Biochemist: How does a nanobody grip a largely helical surface where aromatic rings sit among charged and polar side chains? The target is a thermonuclease family protein from Pseudomonadota.

Target sequence: MVSVHDGDTLTVLVERRQVKVRLADIDAPELGQPFGRNSRQSLSDLCFGKPAALEVRGKDRYKRTIAQVTCAGTDANAEQVRRGYAWTFTRYAPADSPLFAIQYEARAARRGLWAGTSPVPPWDWRRNGRNRVAQVKPREE

Starting nanobody: QLQLVESGGGLVQAGGSMRLSCAASRNLSDSVNGWHRQAPGKQRELVAKIGFGKTDYADSVKGRFTISRDNTKNTVYLQMNSLKVEDTAVYYCAAVNIYTSKLYWGQGTQVTVSS

Modelled complex:
């Protein structure tokens, strides 16, 4: 059994224990952010009630297992990005991650969150919510 | 702001070759770049993309087209070989910055393949 919390966090059963899992290298919109509920629904469609296989990468400071997650043979981390329901998390994803090219395709095809105007990365949403200013500046100037 | 300008399009006979260039106004090292095309009456489609040590191609162009990037010249290329009439389209250069996810498009260049 799998419980889905948001677009990059779920709970799986491993040997009758509940394990809270953070999908590695992606960052989904917050539940209060545009497309947050859609992102959660997408992860639920991929994984809820299905067998999940974990490739564990470590734990975070919140005691979540950081993993690559495969649900019923589908790469859930990549599929969240491919559908436009998560960003590649630039802080953690390695420079050679396949997720950057997958994100390009989703962005160019205007899938999911990319269908809107001026999407805000979740890491900026978390910061800007504190400031009440939702502006994202390009990194190259 | 990133600006993209395509060049190299034109008329070519089927079986021929053509090289498209996309000049960027800024460095592309933090970007994934791509070539897209739109034939009359069809939706824009991805042709090829490049970035971070990876290239990918649409099935319809594999083995005939090659994407490359010269970061010292801020330029992306599309080498098109063994051209077919169905390759006729407006070709667009695109870039996505990986940190902001901002998408930039060029204005397009026409490629016409005659038989």
């Amino acid at each position: 059994m799998v419980s889905v919390h948001d677009g990059d966090t779920l709970t799986v059963l491993v040997e009758r224990r509940q394990v809270k899992v953070r999908l590695a290298d992606i960052d989904a919109p917050e539940l209060g952010q545009p497309f947050g509920r859609n992102s959660r629904q997408s992860l639920s469609d991929l994984c809820f009630g299905k067998p999940a296989a974990l490739e564990v990468r470590g734990k975070d400071r919140y005691k979540r297992t950081i993993a690559q997650v495969t649900c019923a043979g589908t790469d859930a981390n990549a599929e969240q990005v491919r559908r436009g329901y998560a960003w590649t998390f630039t802080r953690y994803a390695p420079a050679d991650s396949p997720l950057f090219a997958i994100q390009y395709e989703a962005r160019a095809a205007r899938r999911g969150l990319w269908a809107g105007t001026s999407p805000v990365p979740p890491w900026d949403w978390r910061r800007n919510g504190r400031n009440r200013v939702a502006q994202v500046k390009p990194r190259e100037e | 702001q990133l600006q993209l300008v395509e060049s190299g399009g034109g008329l070519v006979q089927a079986g021929g070759s053509m090289r498209l260039s996309c000049a960027a106004s800024r460095n592309l090292s933090d970007s994934v770049n791509g070539w897209h095309r739109q034939a009359p009456g069809k939706q824009r489609e991805l042709v090829a993309k490049i970035g971070f040590g990876k290239t990918d191609y649409a099935d319809s162009v594999k083995g005939r087209f090659t994407i490359s990037r010269d970061n010292t010249k801020n330029t992306v290329y599309l080498q098109m070989n063994s051209l077919k009439v169905e390759d006729t389209a407006v070709y667009y250069c695109a870039a996505v910055n990986i940190y902001t996810s901002k998408l930039y498009w060029g204005q397009g260049t026409q490629v016409t393949v005659s038989s």

Structural biologist: It has to cover the rings while satisfying the polar groups. All structures and binding effects here are inferred by computation, not observed. Numbering runs sequentially along each chain, without an antibody scheme, and the template is the best design so far.

Biochemist: Does binding go down with p.Asn33Met in CDR1 and p.Lys102Gly in CDR3?

Structural biologist: No, it is predicted to go up, and this design becomes the template. Binder residue 33 only grazes target Tyr104, as either asparagine or methionine. Binder Lys102 brushes target Pro138, whereas glycine has no lasting partner. These contacts don't explain the gain, and neither mutation can be credited alone.

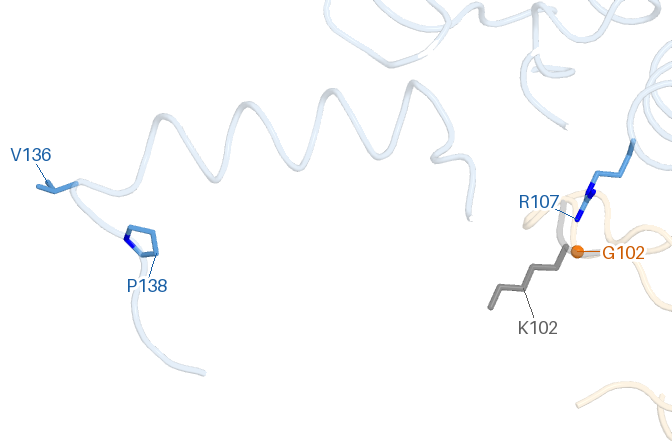
The p.Lys102Gly site, with the old side chain gray, the new residue orange, and target Arg107, Val136 and Pro138 blue. Each close-up shows one of several predicted models, with close polar atoms joined by dashes; some don't hold up in repeat predictions, and the text doesn't count them.

Biochemist: Would you estimate that p.Val32Phe in CDR1 improves, impairs or maintains binding?

Structural biologist: It likely maintains it, so the template keeps valine. Valine already rests against target Phe100 and Tyr104, and phenylalanine also reaches Ala101. Elsewhere, binder Phe52 meets target Ala95 and binder Lys54 hydrogen-bonds to the backbone of target Asp96, but binder Asp56 approaches target Glu105. Repulsion between those acids may offset the added contacts.

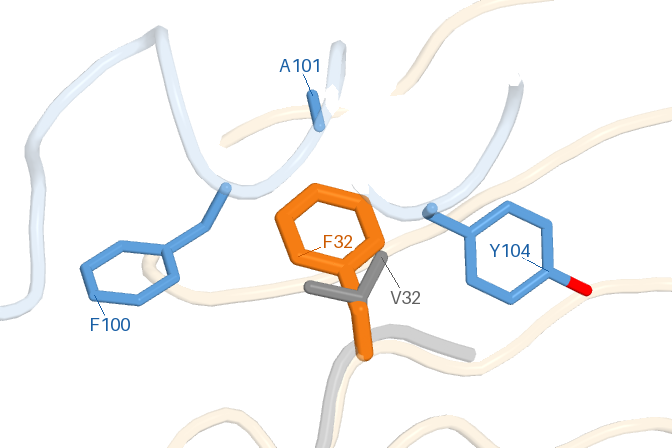
The p.Val32Phe mutation beside target Phe100, Ala101 and Tyr104.

Biochemist: Does the design with p.Val96Trp and p.Ile98Tyr, both in CDR3, outperform the template?

Structural biologist: No, it is predicted to underperform badly. In the template, Val96 lies against target Tyr104 and Arg107, and Ile98 against target Thr90 and Phe100. The mutant cannot be placed reliably. Two large aromatics may not fit where compact aliphatic groups sit, though either could be responsible.

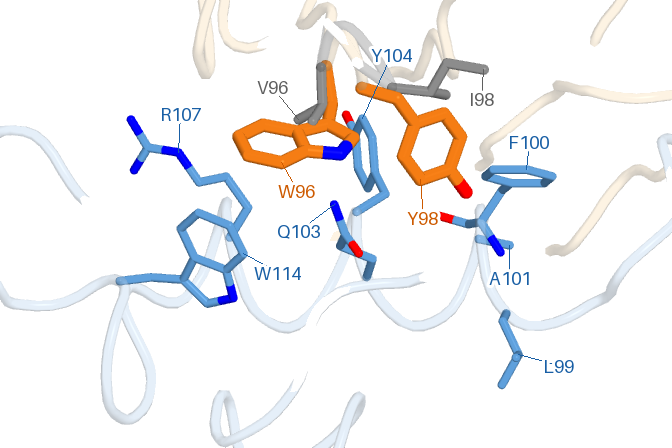
The p.Val96Trp and p.Ile98Tyr mutations laid onto the template's pose, near target Phe100, Tyr104 and Arg107.

Biochemist: Does binding rise after p.Thr100Ile and p.Leu103Ile, also in CDR3?

Structural biologist: No, predicted binding falls sharply. Binder Thr100 only skims target Trp87, while binder Leu103 leans on target Arg107. No dependable arrangement emerges for the mutant. Isoleucine branches nearer the backbone than leucine and might fit the arginine less well, but losing the threonine hydroxyl could also matter.

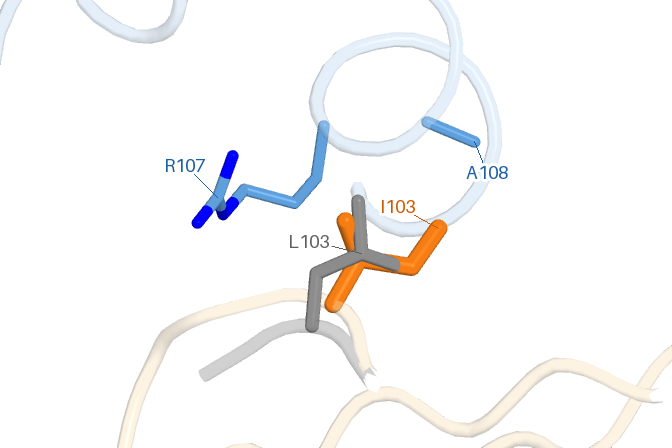
The p.Leu103Ile mutation laid onto the template's pose, with target Arg107 and Ala108.

Biochemist: What does p.Lys49Glu in CDR2, combined with p.Leu103Ile, do to the interaction?

Structural biologist: It loosens the modelled interaction greatly. The template's Lys49 lies along target Ala101 and Tyr104 and forms a salt bridge with target Glu105. Glutamate would put like charges together there. That is only a plausible cause, since the mutant's placement is uncertain and the Leu103 contact with target Arg107 may suffer too.

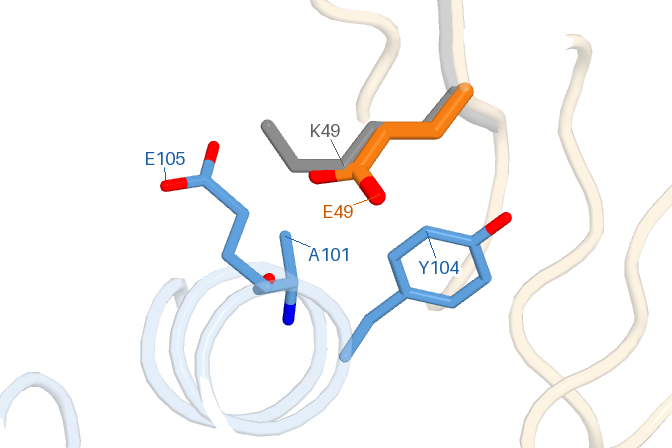
The p.Lys49Glu mutation laid onto the template's pose, with target Ala101, Tyr104 and Glu105.

Biochemist: Do p.Thr100Asn and p.Ser101Pro in CDR3 give better affinity than the template has?

Structural biologist: No, predicted affinity is far poorer. Binder Ser101 nestles against target Trp87 and Trp114, hydrogen-bonds to target Gln103, and bonds through backbone to target Arg107. The mutant has no convincing bound structure. Proline restricts the backbone and lacks an amide hydrogen, so it may distort this loop, though the neighbouring asparagine could contribute.

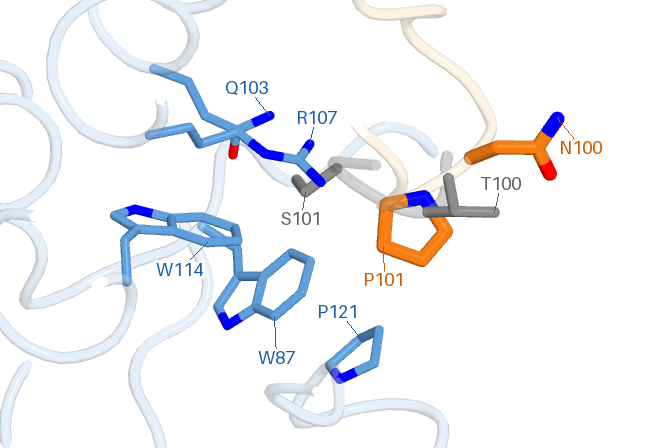
The p.Thr100Asn and p.Ser101Pro mutations near target Trp87, Gln103, Arg107 and Trp114.

Biochemist: Does binding go down after p.Ser101Gly alone?

Structural biologist: No, computed binding goes up a great deal, and Gly101 joins Met33 and Gly102 in the template. Glycine gives up the serine's contacts with both target tryptophans and Gln103, retaining the backbone hydrogen bond to target Arg107. Perhaps a side chain crowds this spot, or glycine allows a more comfortable loop conformation. More contacts need not mean a better fit.

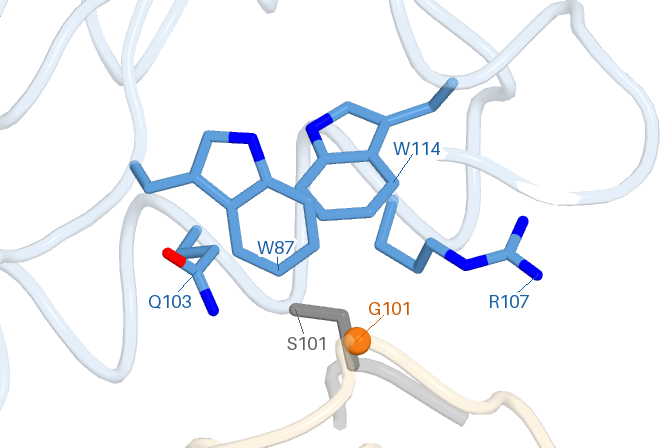
The p.Ser101Gly mutation with target Trp87, Gln103, Arg107 and Trp114.

Biochemist: What is your estimate for p.Gly101Ala: improved, impaired or maintained?

Structural biologist: Binding is likely impaired, so glycine stays. Alanine keeps the backbone bond to target Arg107 and restores packing against target Trp87 and Trp114, but binder Ile98 loses touch with target Thr90. Even a methyl group may be enough to displace the loop.

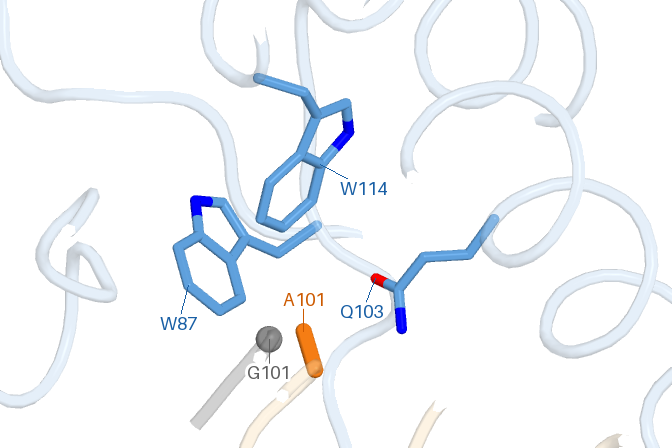
The p.Gly101Ala mutation with target Trp87, Gln103 and Trp114.

Biochemist: Does a design carrying p.Ile98Val and p.Gly101Ser outperform the template?

Structural biologist: No, it is expected to underperform by a wide margin. The shorter valine holds target Phe100 but no longer reaches Thr90, while serine regains its former contacts. Restoring serine undoes a large predicted gain, so the valine's own cost is unclear.

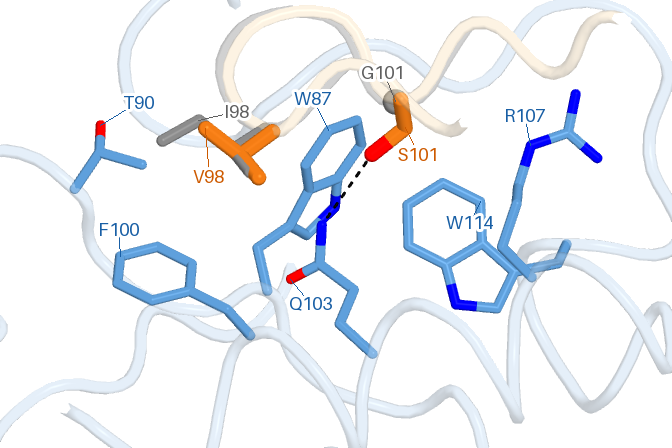
The p.Ile98Val and p.Gly101Ser mutations among target Trp87, Thr90, Phe100, Gln103, Arg107 and Trp114.

Biochemist: Can you determine whether binding rises with p.Gly34Tyr in CDR1 and p.Ala95Val in CDR3?

Structural biologist: It falls steeply in the prediction. Binder Gly34 makes a backbone hydrogen bond to target Tyr104, which binder Ala95 scarcely touches. Both mutations add bulk near that ring and might obstruct it, but there is no trustworthy mutant structure to show how.

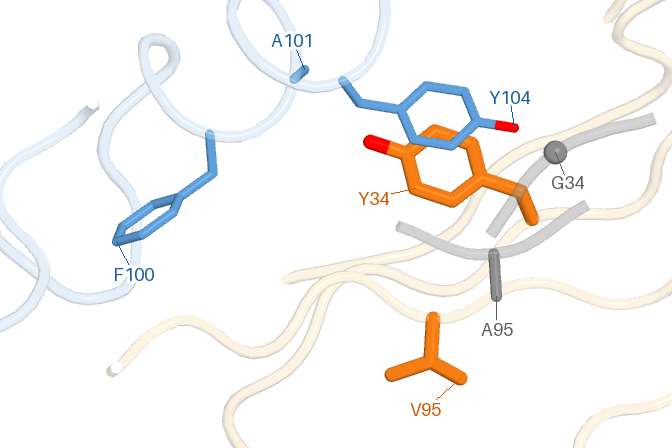
The p.Gly34Tyr and p.Ala95Val mutations with target Phe100, Ala101 and Tyr104.

Biochemist: Tell me what p.Leu103Tyr in CDR3 does to the interaction.

Structural biologist: It is predicted to loosen it severely. Leucine sits against target Arg107, and with tyrosine the binding geometry is unresolved. Aromatic rings often stack on arginine, but this spot may have room only for a smaller aliphatic group.

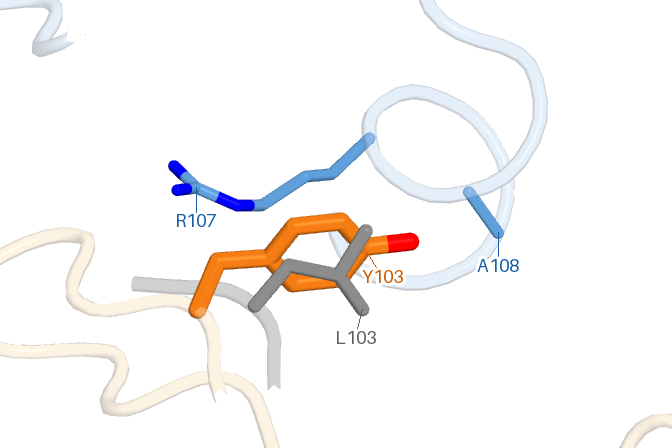
The p.Leu103Tyr mutation beside target Arg107 and Ala108.

Biochemist: Does p.Ile98Leu in CDR3 give better affinity?

Structural biologist: No, much poorer computed affinity. Isoleucine spans target Thr90 and Phe100, whereas the leucine design finds no reliable placement. The two are isomers, so shape probably matters here beyond hydrophobicity. Branching next to the backbone may help set the loop.

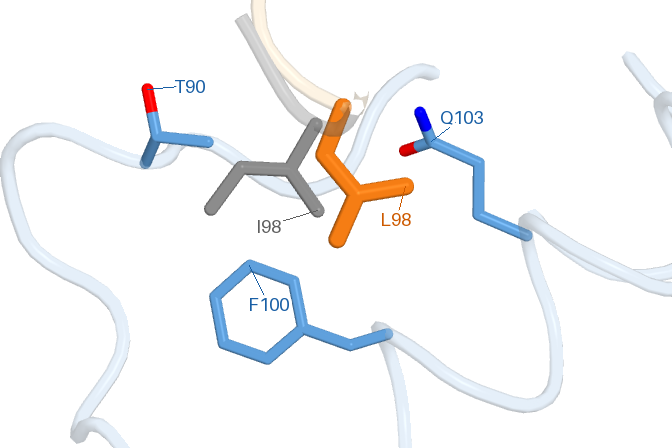
The p.Ile98Leu mutation with target Thr90, Phe100 and Gln103.

Biochemist: Does binding go down with p.Gly34Tyr by itself?

Structural biologist: Yes, it is predicted to go far down, so this mutation is damaging even without p.Ala95Val. The new contacts are uncertain, but I infer that the added ring denies target Tyr104 its close approach to the binder's backbone.

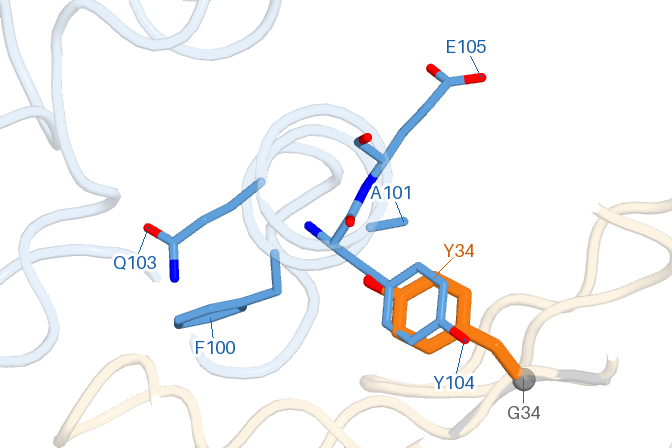
The p.Gly34Tyr mutation laid onto the template's pose, near target Phe100, Ala101, Tyr104 and Glu105.

Biochemist: Should p.Gly34Ala, together with p.Phe52Asp in CDR2, improve, impair or maintain binding?

Structural biologist: It likely impairs binding heavily, leaving no well-defined complex. The template's Phe52 lies against target Phe100, and aspartate would offer that nonpolar ring a charge. Alanine might also crowd target Tyr104. The two effects can't be separated.

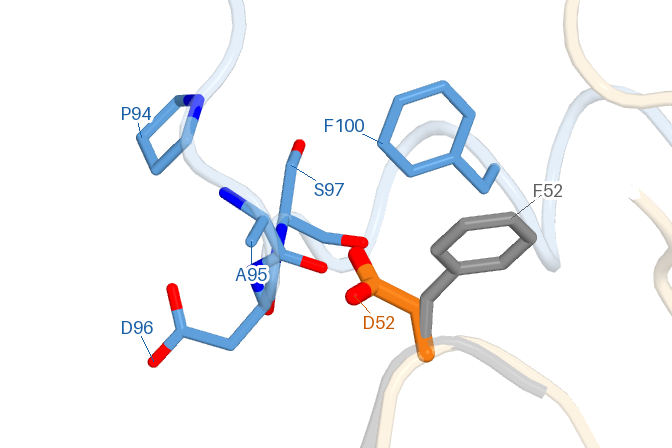
The p.Phe52Asp mutation laid onto the template's pose, near target Ala95, Asp96 and Phe100.

Biochemist: Does the design with p.Met33Val in CDR1 and p.Gly101Ser in CDR3 outperform the template?

Structural biologist: No, it is modelled to underperform greatly. Valine, like methionine, only brushes target Tyr104. Serine recovers its old contacts, and binder Ala94 gains a backbone hydrogen bond to target Tyr104, but binder Ile98 loses target Thr90. Serine could account for the drop without any help from valine.

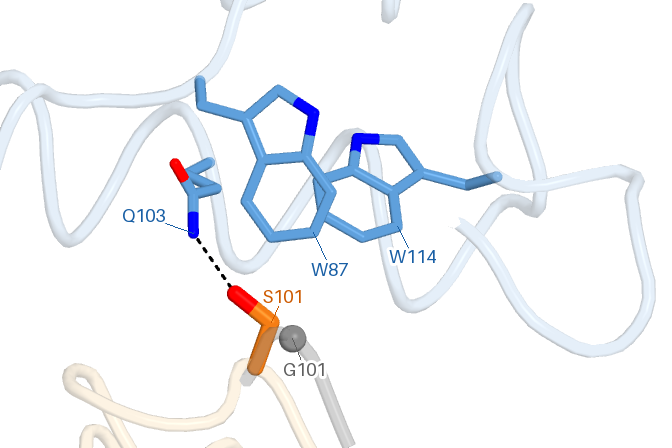
The p.Gly101Ser mutation with target Trp87, Gln103 and Trp114.

Biochemist: Which design ranks highest overall?

Structural biologist: The one combining p.Asn33Met, p.Ser101Gly and p.Lys102Gly, which is predicted to bind far better than the starting nanobody.

Its sequence: QLQLVESGGGLVQAGGSMRLSCAASRNLSDSVMGWHRQAPGKQRELVAKIGFGKTDYADSVKGRFTISRDNTKNTVYLQMNSLKVEDTAVYYCAAVNIYTGGLYWGQGTQVTVSS

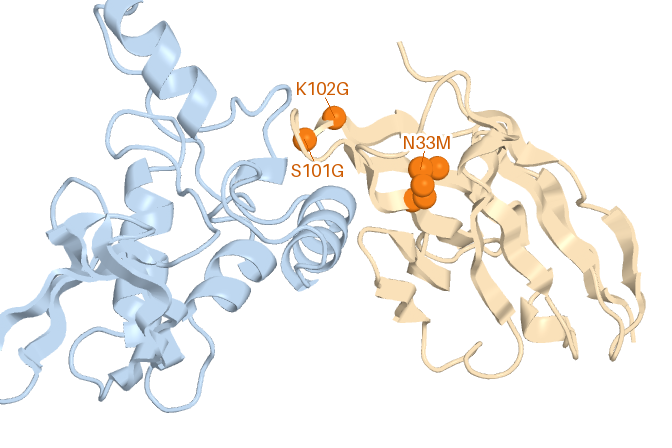
The whole final complex, with the target pale blue, the binder pale orange, and side chains that differ from the start as orange spheres.

Biochemist: So what does this target want from a binder?

Structural biologist: The predictions favor a close fit around the target's helical Phe100, Tyr104 and Arg107. Target Tyr104 hydrogen-bonds with the binder's Gly34 backbone and framework His36, and is flanked by binder Val32, Lys49 and Val96. Binder Val32, Phe52 and Ile98 give target Phe100 a hydrophobic cover, while Ile98 and Tyr99 reach target Thr90. Target Arg107 takes aliphatic packing from binder Val96 and Leu103, plus a backbone hydrogen bond with Gly101.

On the binder, single mutations support glycine at 101 over alanine or serine, glycine at 34 over tyrosine, isoleucine at 98 over leucine, and leucine at 103 over tyrosine. Position 32 accepts valine or phenylalanine, and Met33 and Gly102 are favored as a pair. Paired mutations argue more tentatively against acids at 49 and 52, a large aromatic at 96 and proline at 101. Above all, the predictions favor avoiding added bulk where the binder's backbone meets the target.